# Designing a minibinder for zinc finger MYND domain-containing protein 12-like

Target, zinc finger MYND domain-containing protein 12-like from Neognathae: VYLASSTFGVKSIETSGGYFHMANIFLRQNKMDVANSLYAKVTGIWHASLLQALHAREQILKSRPETSPSTEDEEVGEDGLTDAQRAEAIQVLKAVLDVREQEPKQQPGETARVLHALAMLYYLLADLPKAEEMGRRAFDLVKQLPQQESLEAIGHLLMLINPEPSRTK

Starting binder: SKKEIKKLIKEKKKQFSAFLESYMENVDEKADKLDKLEKGGSGGDEEIEEIEEDLEDLFQIFEDENAKFEKFMKILIKLLKNQ

Here is the predicted structure of the unmutated complex.
Amino acid sequence: VYLASSTFGVKSIETSGGYFHMANIFLRQNKMDVANSLYAKVTGIWHASLLQALHAREQILKSRPETSPSTEDEEVGEDGLTDAQRAEAIQVLKAVLDVREQEPKQQPGETARVLHALAMLYYLLADLPKAEEMGRRAFDLVKQLPQQESLEAIGHLLMLINPEPSRTK
Amino acid sequence: SKKEIKKLIKEKKKQFSAFLESYMENVDEKADKLDKLEKGGSGGDEEIEEIEEDLEDLFQIFEDENAKFEKFMKILIKLLKNQ
């Protein structure tokens, strides 16, 4: 059952806009439970796609980082996303984050997922200061949750962003 | 051929994008109409409820089209891998 949801990858990106648009409509109608469910689906689609993009980029960098130009699909970068898709991801994920942070009833697990996705996105964009900020916020939230399965992935991302151990707590 | 499969994938994505554009326009039209009724204060509960049902119907249409698109794309991607 849940293995099927992990296949939301790049194919599901085309559908995220429809879910995001309808979530915004339900938010305007003050139907918060439905809107939040749809925002969670949007977050999940981008989170899965960005994980795949991160892994794809690492594979390319291991084999031929300097000599791996975009080839057959000029619109698609080293991470498998187009510039338009990356711009869309920024706009959508930041909007979802704003909604999550402004809600009176906080859902820190969902907020952490959005922050984790943003951290991956900013890392892929080489905006390391923003990637570190989002990743640390996601890490701190997940540390306080009963389900911490993403903590290792976020920690790994933070090490990719800043490999020097300057923070000891 | 691999080239023909890639062409079909691109064409299907274009068709789905066109559907999404039309879908979003229909949703926006319904949402704007609902906003006017609520701001007017004289809109009947029956008319508001009807529009809300229309929005839910449009969402179901989107989910049906999304399912068809993903199924078709899964088939094409599998064929592309077999080339």

All structures and binding outcomes here are computer predictions, not measurements.

## E63M

Problem: Glu63, in the binder's second helix, hydrogen-bonds to target Tyr19. Can methionine take its place?

Solution: Predicted binding is weaker, and the starting design stays as the current lead. No reliable pose emerges; methionine probably cannot replace the carboxylate's polar interaction.

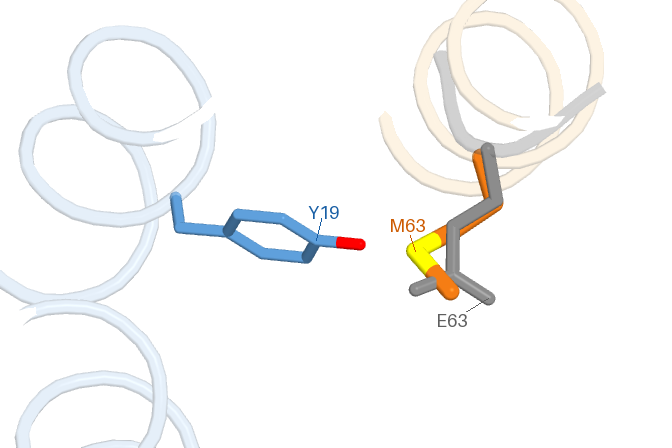
E63M beside target Tyr19, with the old side chain gray, the new one orange and target residues blue. These views use one predicted model apiece and draw its polar contacts as dashes; only those that persist from model to model count as bonds in the text.

## K13D and F62M

Problem: Binder Lys13, in the first helix, forms a salt bridge with target Glu14, while binder Phe62 packs against target Thr15, Gly18 and Tyr19. What do these mutations do?

Solution: Together they are predicted to be harmful, and the pose is uncertain. Aspartate may repel Glu14, and methionine may cover the small Gly18 less well than a flat ring.

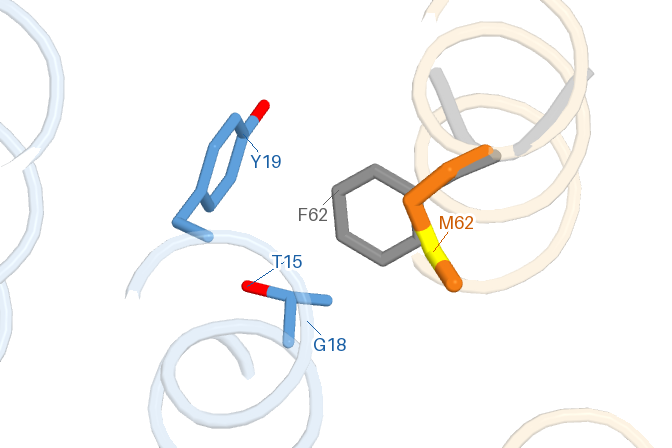
F62M, overlaid on the earlier pose, with target Thr15, Gly18 and Tyr19.

## Y23N and D28H

Problem: In the binder's first helix, Tyr23 grazes target Gly18 and Met22, and Asp28 hydrogen-bonds to target His21. How do asparagine and histidine fare?

Solution: Predicted binding is reduced, with no dependable pose. Losing the ring near Met22 or crowding His21 could be responsible.

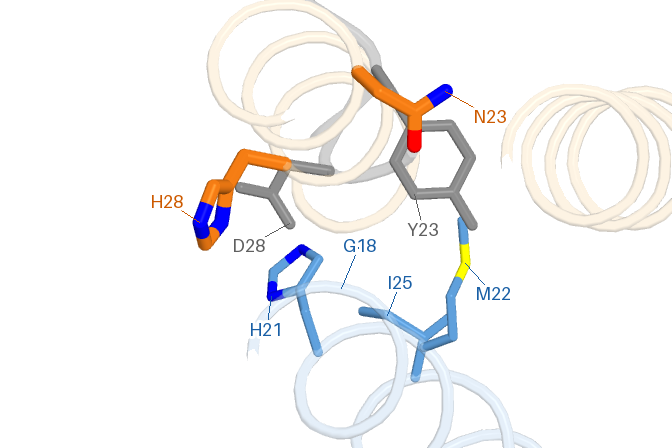
Y23N and D28H near target Gly18, His21, Met22 and Ile25.

## A31V and E70D

Problem: Binder Ala31 rests on target Ile25, and binder Glu70 hydrogen-bonds to the target's loop residue Ser12. What if one grows and the other shortens?

Solution: Predicted binding is much weaker, and the binder cannot be placed reliably. Valine may be too bulky, or aspartate too short to reach the loop.

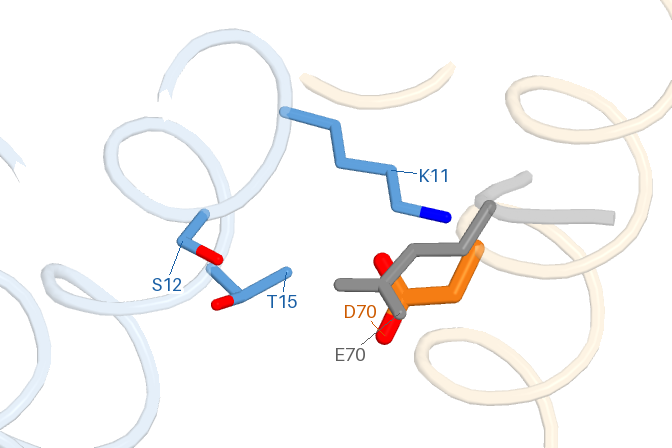
E70D near target Lys11, Ser12 and Thr15.

## M24K and D28T

Problem: Binder Met24 lies against target Gly17 and His21, a helical turn from Asp28 and its hydrogen bond to His21. How does this site take lysine and threonine?

Solution: Predicted binding is stronger, making this design the current lead. Lys24 keeps the packing and adds a backbone hydrogen bond with His21, while Thr28 still bonds to that histidine. The added bond may help, but neither mutation is tested alone.

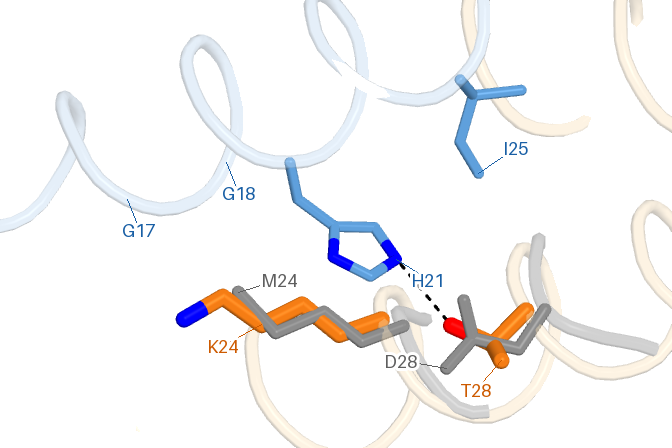
M24K and D28T with target Gly17, Gly18, His21 and Ile25.

## K24R and V27L

Problem: Binder Lys24 contacts target Gly17 and His21, and binder Val27 packs against target His21, Met22 and Ile25. What do larger side chains do?

Solution: The pair is predicted to be harmful and is dropped. Leu27 keeps valine's partners, but Arg24 leaves Gly17, and the hydrogen bonds from binder positions 24 and 28 to His21 disappear. The bulk probably disturbs this fit, despite new packing by binder Tyr23 and Leu55.

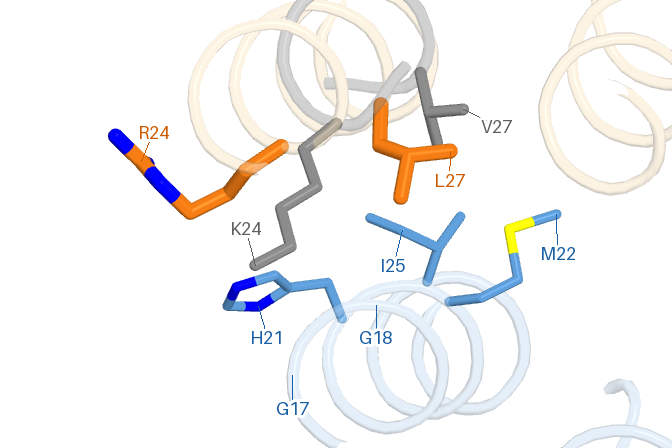
K24R and V27L with target Gly17, His21, Met22 and Ile25.

## L20G and K74A

Problem: Binder Leu20 only brushes target Glu14 and Gly18, as binder Lys74 does target Lys11. Does trimming them matter?

Solution: Predicted binding is essentially unchanged, so the current lead stays. Neither new residue holds a steady target contact, and although contacts shift elsewhere, the original side chains seem to contribute little.

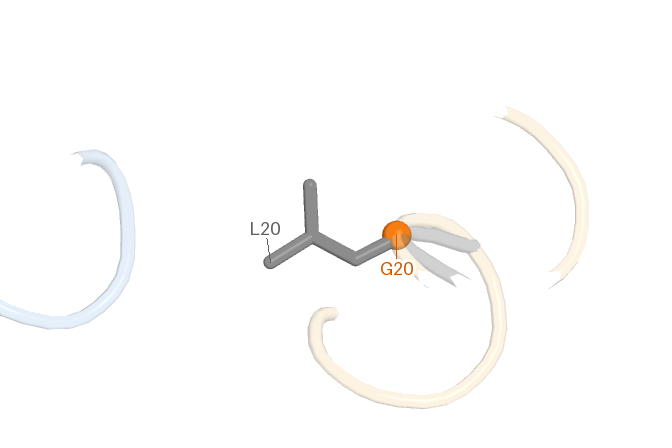
L20G, with the old binder overlaid on the new pose and no target residue close enough to draw.

## K13R

Problem: In the current lead, binder Lys13 packs against target Val10 and Glu14. Is arginine interchangeable with it?

Solution: Predicted binding is weaker, so lysine stays. Arg13 only grazes those residues, though binder Phe62 gains packing on target Thr15. Fit apparently matters here as well as charge.

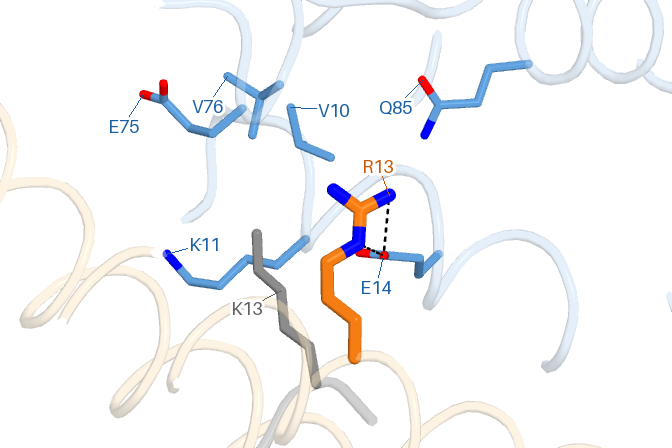
K13R with nearby target residues, including Val10, Lys11 and Glu14.

## L20Y and I77M

Problem: Binder Leu20 sits at the edge of target Glu14 and Gly18, and binder Ile77, late in the second helix, packs on target Thr7. What follows from tyrosine and methionine?

Solution: Predicted binding is sharply reduced, with no trustworthy pose. Since position 20 tolerates glycine, it may simply lack room for a ring, though the mutation at 77 could also be responsible.

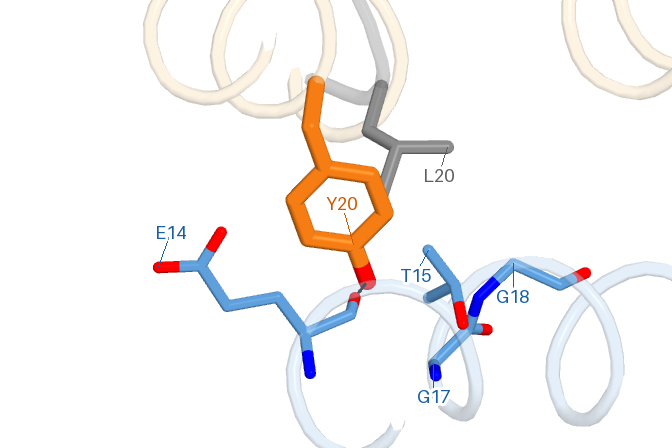
L20Y near target Glu14, Thr15, Gly17 and Gly18.

## K24T and F69W

Problem: Binder Lys24 lies along target Gly17 and His21, and binder Phe69 packs against target Lys11 and Glu14. How do a shorter chain and a larger ring fare?

Solution: They are predicted to be very harmful, leaving the pose unresolved. Threonine may lack the reach of lysine or methionine, and tryptophan may overfill its site.

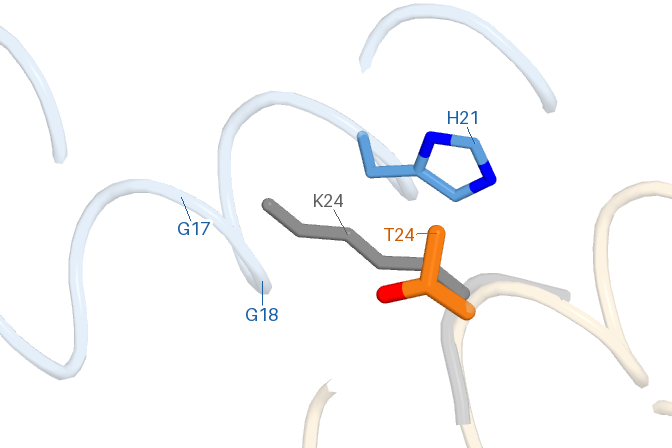
K24T, overlaid on the earlier pose, with target Gly17, Gly18 and His21.

## F59Y

Problem: Phe59, in the binder's second helix, packs against target Met22 and Leu38. What does adding a hydroxyl do?

Solution: The mutation is predicted to be harmless but brings no clear gain, and it is not kept. Tyr59 touches the same hydrophobic residues, suggesting that the ring is what matters.

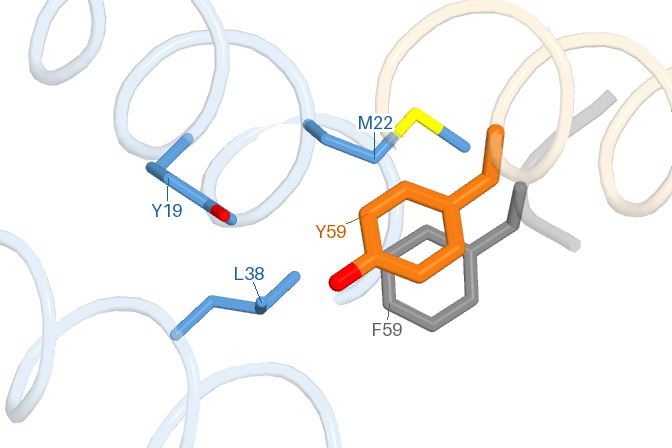
F59Y with target Tyr19, Met22 and Leu38.

## E63S and E70S

Problem: Binder Glu63 hydrogen-bonds to target Tyr19, while binder Glu70 now only skims target Thr15. Can serines stand in?

Solution: Predicted binding is far weaker, and no reliable pose is found. Serine is polar but probably too short, in keeping with the earlier setbacks when either glutamate is replaced.

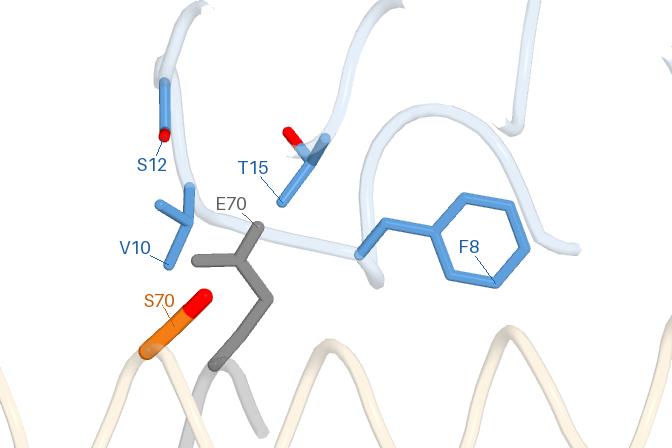
E70S near target Phe8, Val10, Ser12 and Thr15.

## F16V and F62Y

Problem: Binder Phe16 packs on target Glu14 and Thr15, and binder Phe62 on target Gly18 and Tyr19. What happens when one ring goes and the other gains a hydroxyl?

Solution: Predicted binding is reduced, so the current lead holds. Tyr62 keeps its packing and hydrogen-bonds to the backbone of Thr15 and Gly18, but Val16 loses steady contact, and binder Val27 leaves target Ile25. The lost packing likely outweighs the new bonds.

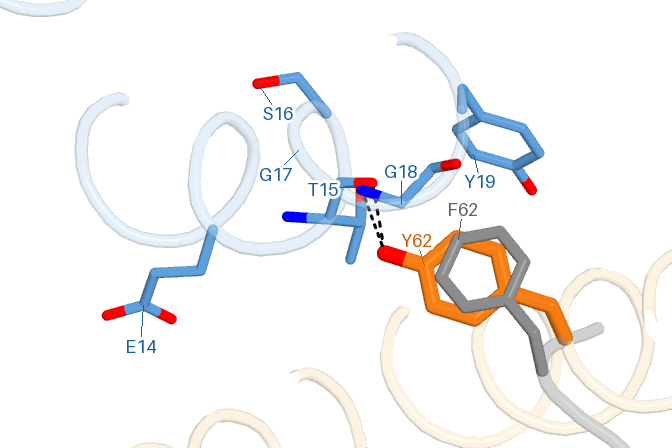
F62Y beside the target stretch from Glu14 to Tyr19.

## Y23F

Problem: Binder Tyr23 makes only glancing contact with target Gly18 and Met22. What does removing its hydroxyl do?

Solution: Predicted binding is improved, and this design becomes the current lead. Phe23 packs against Met22, although binder Met73 loses contact with target Lys11. A fully nonpolar ring probably suits the methionine better.

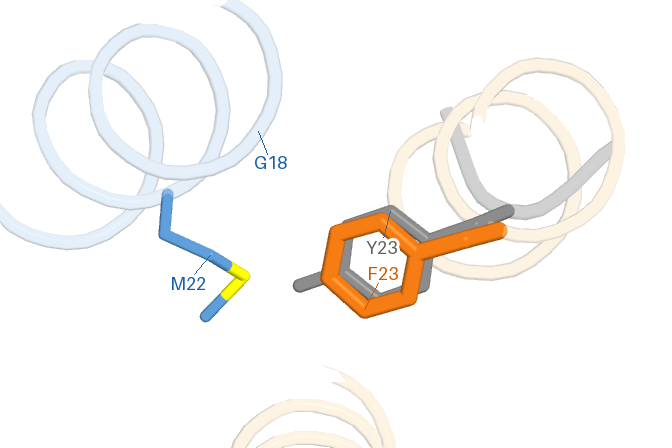
Y23F with target Gly18 and Met22.

## V27S and F62Y

Problem: Binder Val27 packs against target His21, Met22 and Ile25, and binder Phe62 against target Gly18 and Tyr19. How do hydroxyl-bearing replacements fare?

Solution: The pair is predicted to be helpful and joins the current lead. Ser27 hydrogen-bonds to His21, and Tyr62 again bonds to the backbone of target Thr15 and Gly18, this time with binder Phe16 intact. These bonds plausibly outweigh lost packing, including that on target Gly17 and Gln29, but neither mutation can be credited alone.

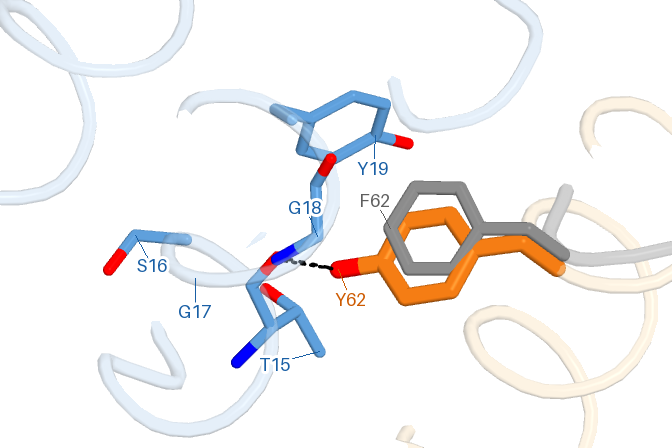
F62Y beside the target stretch from Thr15 to Tyr19.

## K6R

Problem: Lys6, early in the binder's first helix, has no steady target contact in the current lead. Does arginine change that?

Solution: Predicted binding is about the same, and lysine is retained. Arg6 finds no lasting partner either, which likely explains the result.

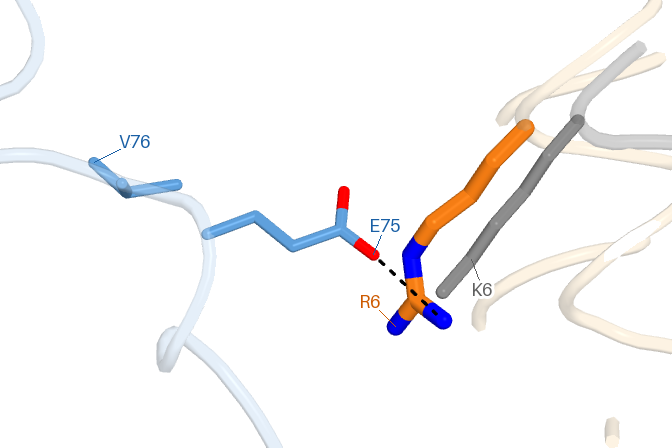
K6R near target Glu75 and Val76.

## What the target wants from a binder

The best design carries Y23F, M24K, V27S, D28T and F62Y, and its predicted binding is much stronger than that of the start.

Final binder: SKKEIKKLIKEKKKQFSAFLESFKENSTEKADKLDKLEKGGSGGDEEIEEIEEDLEDLFQIYEDENAKFEKFMKILIKLLKNQ

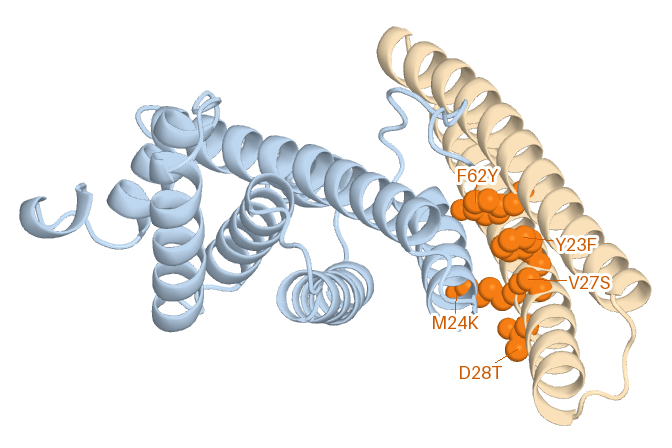
The whole final complex, with the target pale blue, the binder pale orange and the mutated side chains as orange spheres.

The predictions favor aromatic rings along the target helix running from Glu14 to Met22. Binder Phe16 and Phe69 pack on Glu14, Phe23 and Phe59 meet Met22, and Tyr62 covers Gly18 and Tyr19 while bonding to the target's backbone. Position 59 also accepts tyrosine, whereas 23 does better with phenylalanine.

Around target His21, they favor hydrogen bonding from a slender Lys24 and small Ser27 and Thr28, with Ala31 against target Ile25. Binder Glu63 and Glu70 are worth keeping for their reach to target Tyr19 and Ser12. Salt bridges complete the modelled interface: binder Lys13 with target Glu14, binder Asp32 and Asp35 with target Arg28, and binder Glu52 with target Lys31.

The predictions argue against arginine at binder position 13 and methionine at 63. More tentatively, because these mutations come in pairs, they disfavor extra bulk at 20, 27, 28, 31 or 69, losing the rings at 16, 23 or 62, and shortening Lys24, Glu63 or Glu70.